The target is a DUF7344 domain-containing protein from Halobacteriales, or possibly one domain of it.

Target sequence: MVESNTRSPQDHPADSTRAPGDEVFSVLADRQRRQILRYLHGSDPPEGIESIADAIEDRHDAPPRRELRIALHHKHLPKLDAAGLVEYAAGDSRVVDADGIESVESHLDTAEDLGGF

Starting minibinder: SEERRRERIAYLKRAIRELRERILELTGDEGAREFVERLYEAVEENDDISEERLEDAFSLFEAALAAAQ

This is the structural model for those sequences.
């Protein structure tokens, strides 16, 4: 009896491809998430949610701080984590790794340059 | 190789146009539609778009179609 049910390629999608998947498109389609990715890419994790909020709050069109914090914790950072772009430790409200952003850096550049806003 | 590059750019722009049409038929997400339209307009308006930028845009359109299905 062989374990030829070999680990399927989808065990770690980000690991098996460096091209954007459908999750990465959904991530990049939101301007605030692009701003978050740009900040985290230029930072040195671990990064607390308050530091991320500080950086995003200074950009135009940011929501009020309370709403921004809620969106970061419950929506944005979990979505970036699910897409494999960051590792978000929700219990500590900290991004502990953001090396995955490198895999989509060119697409982030393109989305910022072409998509604007 | 300049001819190959020019042919590749023309191919990619045509493929992006076709992908855009399919995405708009399938997606119900308003944010995704707006983003796809903005990307498409930027590609169409940029006569000097580099092959690298166009390859990345094409990959984004492919991902958008996958997300719409």
């Amino acid at each position: 009896m062989v374990e030829s049910n070999t680990r399927s390629p989808q065990d770690h999608p980000a690991d098996s491809t460096r091209a954007p998947g459908d999750e990465v498109f959904s991530v990049l389609a939101d301007r605030q998430r692009r701003q978050i990715l740009r900040y985290l890419h230029g930072s040195d994790p671990p990064e607390g949610i308050e530091s991320i909020a500080d950086a995003i709050e200074d950009r135009h069109d940011a929501p009020p701080r309370r709403e921004l914090r809620i969106a970061l914790h419950h929506k944005h950072l979990p979505k970036l984590d699910a897409a494999g772009l960051v590792e978000y430790a929700a219990g500590d409200s900290r991004v502990v790794d953001a090396d995955g952003i490198e895999s989509v850096e060119s697409h982030l550049d393109t989305a910022e340059d072409l998509g604007g806003f | 190789s300049e001819e190959r590059r020019r042919e590749r750019i023309a191919y990619l722009k045509r493929a992006i146009r076709e992908l855009r049409e399919r995405i708009l038929e399938l997606t119900g997400d308003e944010g995704a539609r707006e983003f796809v339209e903005r990307l498409y307009e930027a590609v169409e308006e940029n006569d000097d778009i580099s092959e690298e930028r166009l390859e990345d845009a094409f990959s984004l359109f492919e991902a958008a179609l996958a997300a719409a299905q």

All structures and outcomes here are computed rather than measured, with each effect drawn from a comparison of predicted interfaces.

How is predicted binding affected by Leu60→Phe, in the binder's third helix? Negatively, compared with the parent, the best design so far. Leu60 rests against the target's His107, while the phenylalanine also reaches Pro20, Phe25, Leu28 and Thr110. Those extra contacts don't explain the loss, though the rigid ring may fit less comfortably than leucine.

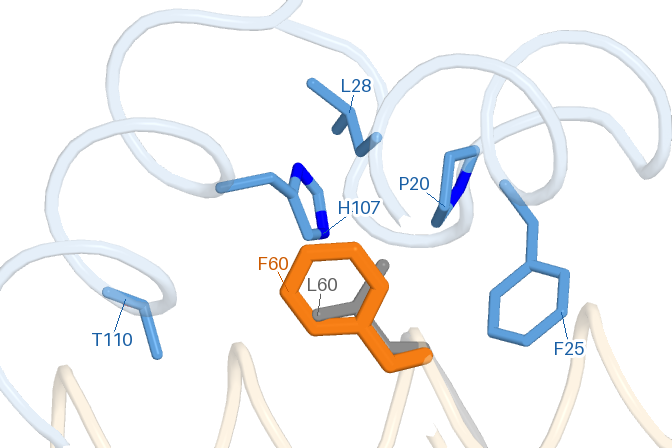
Leu60→Phe near the target's Pro20, Phe25, Leu28, His107 and Thr110, with the old side chain gray, the new one orange and target residues blue. Only one of the repeated predictions is pictured each time, with dashes for its possible hydrogen bonds; a bond that most other predictions lack is treated as absent in the text.

Would Arg38→Asp, in the second helix, be expected to raise or lower binding? Lower it, most likely. Arginine lies against the target's Phe117, whereas the short aspartate finds no lasting partner. The mutation also reverses a charge, which may be unwelcome near a target so rich in acidic residues.

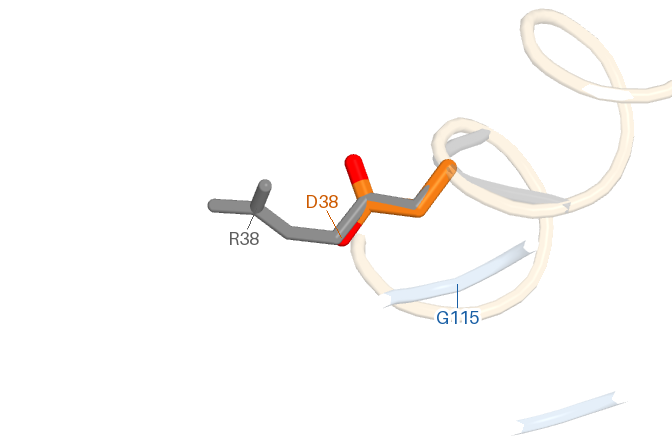
Arg38→Asp near the target's Gly115, with the parent overlaid on the mutant's pose.

Would the Ala63→Val mutant be preferred over the parent? No, the parent is predicted to bind better. Either side chain meets the target's Gly21 from the third helix, so the added bulk gains no new partner. Meanwhile the binder's Arg53 leaves target Thr110, and its Asp56 loses a hydrogen bond to target Ser106. Branched valine may sit awkwardly here.

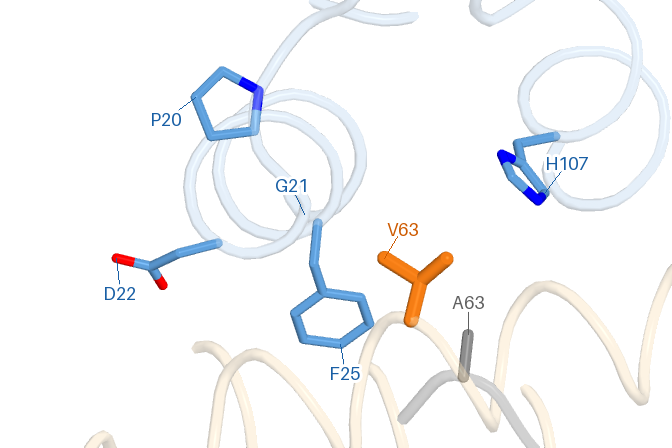
Ala63→Val with the target's Pro20, Gly21, Asp22, Phe25 and His107.

Is the Ala64→Glu mutant a stronger or weaker binder than the parent? Much weaker, by prediction. Ala64, in the third helix, sits against the target's Phe25, and with glutamate the complex cannot be modelled in any reliable arrangement. A long, charged side chain probably suits this close, nonpolar contact poorly.

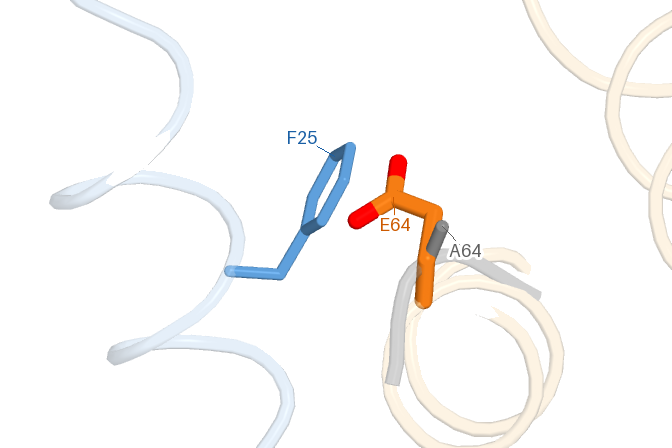
Ala64→Glu beside the target's Phe25, with the mutant overlaid on the parent's pose.

How does Arg38→Tyr affect predicted binding? Negatively, and by a wide margin. Tyrosine gives up arginine's contact with the target's Phe117 to lie against Gly115 and hydrogen-bond to its backbone. The binder shifts: its Ala67 reaches target Phe25, but its Arg53 loses both Thr110 and a salt bridge to Asp113, and its Asp56 loses the bond to Ser106. The new hydrogen bond apparently cannot repay these losses.

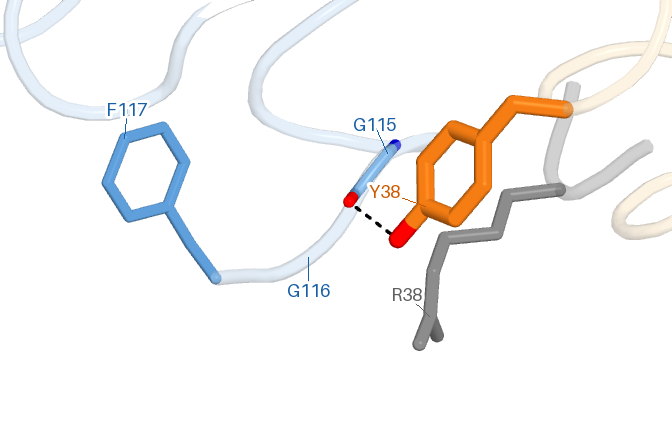
Arg38→Tyr with the target's Gly115, Gly116 and Phe117.

Should we expect Phe35→Leu to raise or lower binding? Lower it, most likely. From the second helix, Phe35 spans the target's Phe25, Leu28, Ala29 and Ala111. Leucine keeps only the first two, and the bond from binder Asp56 to target Ser106 also disappears. This broad hydrophobic patch seems to need the ring's full reach.

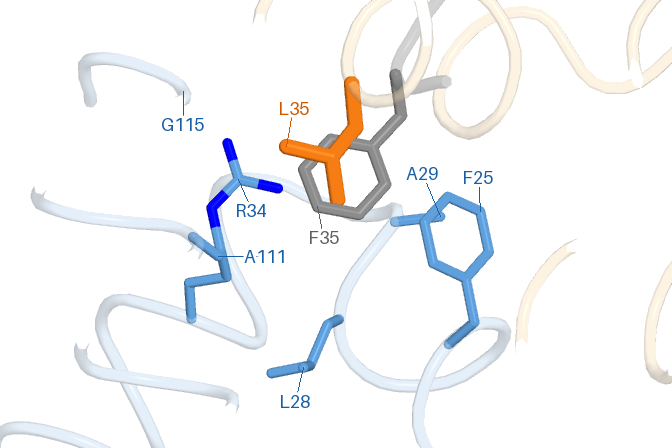
Phe35→Leu with the target's Phe25, Leu28, Ala29, Arg34, Ala111 and Gly115.

Would Asp56→Glu make a better partner for the target? No, the predictions favor the parent. Asp56, in the third helix, hydrogen-bonds to the target's Ser106 and touches His107 and Thr110. Glutamate moves the hydrogen bond to Thr110 and lets go of the other two. With the charge unchanged, the extra carbon is the likely misfit.

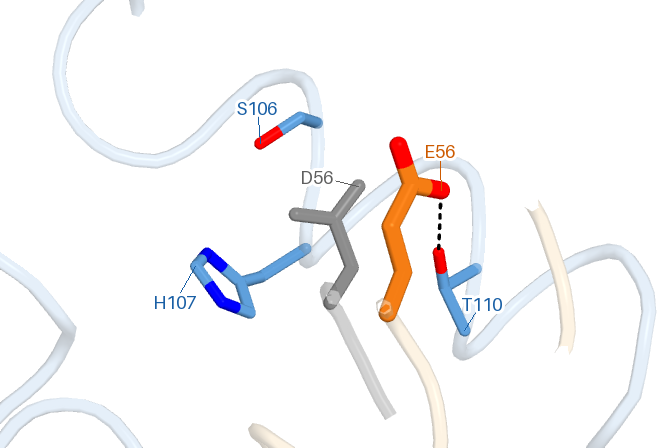
Asp56→Glu with the target's Ser106, His107 and Thr110.

Does Ala66→Gly give a stronger or weaker binder? A far weaker one, in the model. Alanine only grazes the target's Asp22, and glycine grazes Arg18 and Asp22, while binder Asp56 again loses its bond to target Ser106. Such faint contacts explain little, but glycine's flexibility may destabilize the third helix, where it sits.

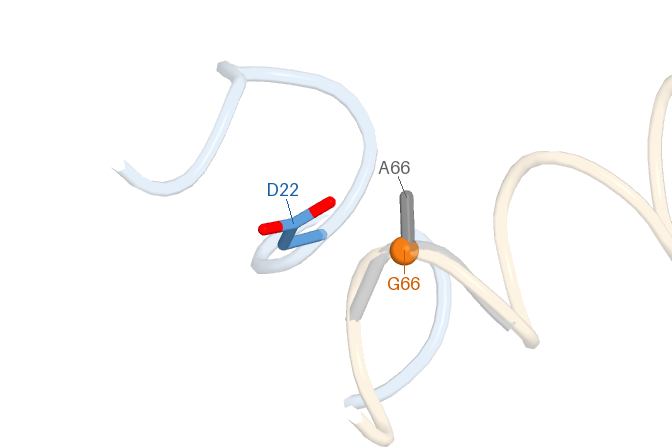
Ala66→Gly near the target's Asp22, with the parent overlaid on the mutant's pose.

How is computed binding affected by Val36→Ile, in the second helix? Positively, and this mutant becomes the parent. Valine touches the target's Phe25, yet isoleucine has no consistent target contact. Instead the binder settles differently, bringing its Asp29, Leu60 and Ala67 against target Asp22, Phe25 and Gly21, respectively. The benefit is presumably indirect. It comes despite binder Arg53 leaving Thr110 and binder Asp56 losing Ser106, so neither contact appears essential.

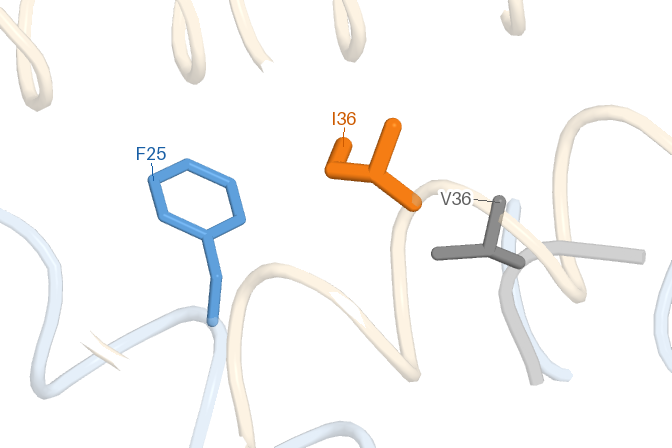
Val36→Ile near the target's Phe25.

Relative to this new parent, would Leu60→Phe be expected to raise or lower binding? Lower it, and sharply. Leucine now contacts the target's Phe25, His107 and Thr110. Phenylalanine keeps these and adds Leu28, but binder Asp29 parts from target Asp22. Once more, touching more residues does not seem to mean fitting better.

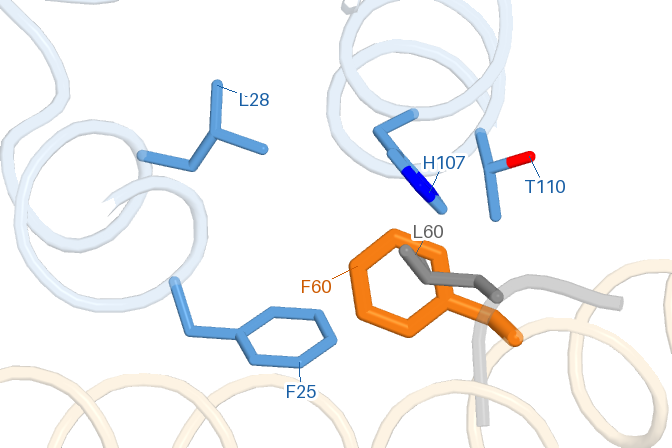
Leu60→Phe with the target's Phe25, Leu28, His107 and Thr110.

Would the Gly31→Ser mutant be preferred for engaging the target? No, the parent is predicted to bind far better. Gly31, in the second helix, skims the target's Phe25, Ser26 and Ala29, while serine skims only Ala29. The binder moves, gaining contacts from Ile36 to target Phe25 and from Ala67 to target Asp22, but losing those the previous improvement brought to Asp29 and Leu60. There may be no room here for even a small side chain.

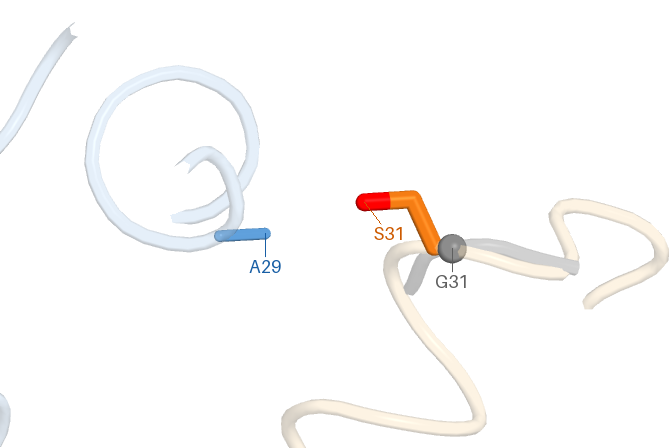
Gly31→Ser near the target's Ala29, with the parent overlaid on the mutant's pose.

Is the Ala63→Asp mutant stronger or weaker than the parent? Stronger, by prediction, and it is carried forward. In this parent, alanine only brushes the target's Phe25 and His107. Aspartate rests against His107 and hydrogen-bonds to it, and the binder's loop residue Ile49 regains target Leu114. A carboxylate offers histidine a polar partner, which probably helps and which valine, tried in the starting design, cannot supply.

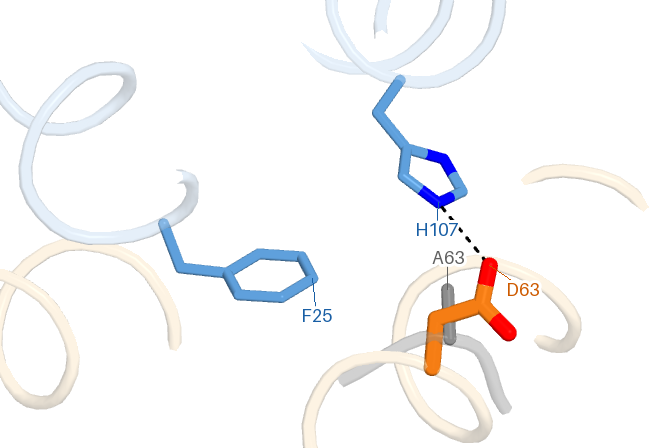
Ala63→Asp with the target's Phe25 and His107.

What does Arg38→Glu do to predicted binding? It harms it greatly. Arginine by now just grazes the target's Ala29, and glutamate grazes Ala29 and Phe117. Binder Leu39 gains target Ala111, and binder Val43 replaces Ile49 on target Leu114, none of which accounts for so large a drop. All three replacements for Arg38 remove a positive charge, so attraction to the acidic target may be what matters.

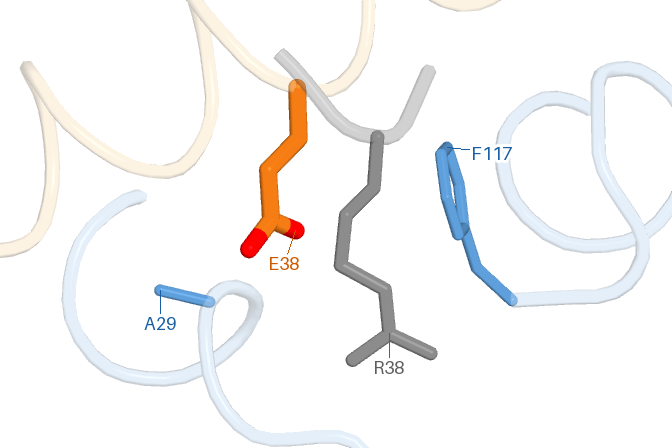
Arg38→Glu with the target's Ala29 and Phe117.

With Asp63 in place, would Leu60→Phe be expected to raise or lower binding? Lower it considerably. Both side chains meet the target's Phe25, His107 and Thr110. Binder Arg53 gains a hydrogen bond to the backbone of target Asp113, but it and Ile49 lose target Leu114, and binder Phe35 loses target Phe25. In three different parents, then, the ring seems to fit less well than leucine.

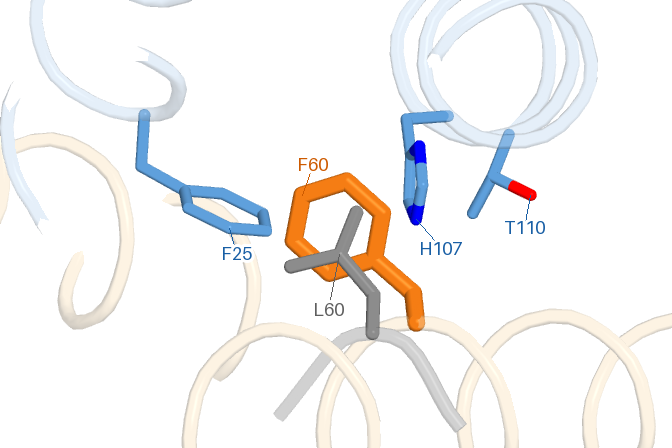
Leu60→Phe with the target's Phe25, His107 and Thr110.

Would Gly28→Ser be preferred over the parent? No, the two are predicted to bind about equally, and the parent stays. Gly28 lies in the loop before the second helix, only just reaching the target's Asp22, and serine makes no lasting contact. This peripheral spot probably has room that position 31 lacks.

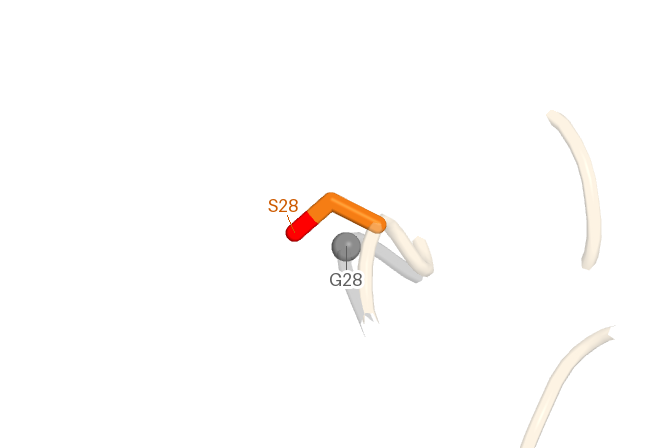
Gly28→Ser, with no target residue near enough to be drawn.

Is the Ala32→Val mutant a stronger or weaker binder than the parent? Stronger, in the model, so it is kept. From the second helix, alanine contacts the target's Asp22 and Phe25, whereas valine contacts Phe25 and Ser26. Binder Asp63 gains target Phe25 as binder Phe35 releases it, Val43 takes over from Ile49 on target Leu114, and binder Thr27 loses a hydrogen bond to target Asp22. The larger nonpolar side chain plausibly covers the target's Phe25 ring more snugly.

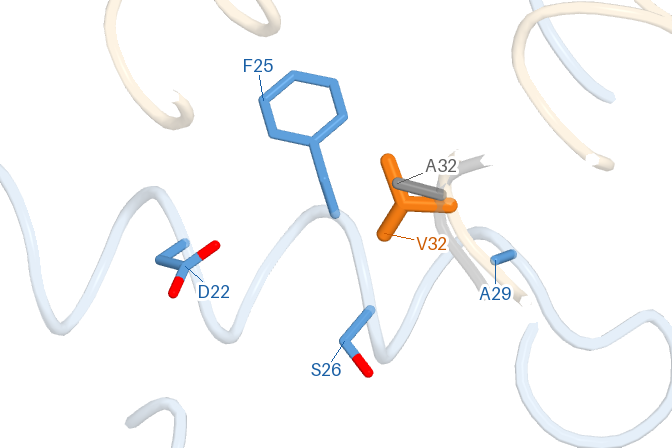
Ala32→Val with the target's Asp22, Phe25, Ser26 and Ala29.

The best design overall carries Ala32→Val + Val36→Ile + Ala63→Asp. Its interface is modelled with confidence, and it is predicted to bind far better than the starting design.

Final sequence: SEERRRERIAYLKRAIRELRERILELTGDEGVREFIERLYEAVEENDDISEERLEDAFSLFEDALAAAQ

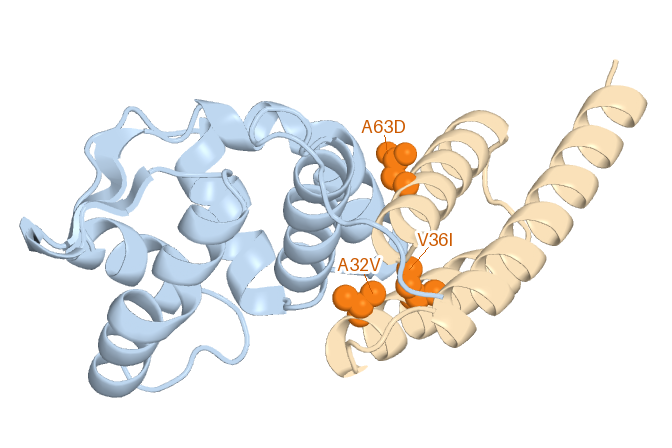
The final complex, with the target pale blue, the binder pale orange and the side chains that differ from the start as orange spheres.

So what does this target want from a binder? The predictions favor close nonpolar packing around its Phe25, supplied by the binder's Val32, Leu60, Ala64 and Ala67, with Ile36 apparently helping indirectly. They favor an aromatic ring at binder position 35 to cover target Leu28, Ala29 and Ala111. The favored design also surrounds target Leu114 with Leu39, Ala42, Val43 and Arg53, though these positions go untested. Its hydrogen bonds run from Asp63 to target His107 and from Asp29 to target Ser26.

The predictions also favor keeping the binder's Gly31, Arg38, Asp56 and Ala66, even where their direct contacts are faint. They argue against phenylalanine at 60, valine at 63, glutamate at 64, and acidic residues or tyrosine at 38. Throughout, a side chain's fit appears to matter more than how many target residues it touches.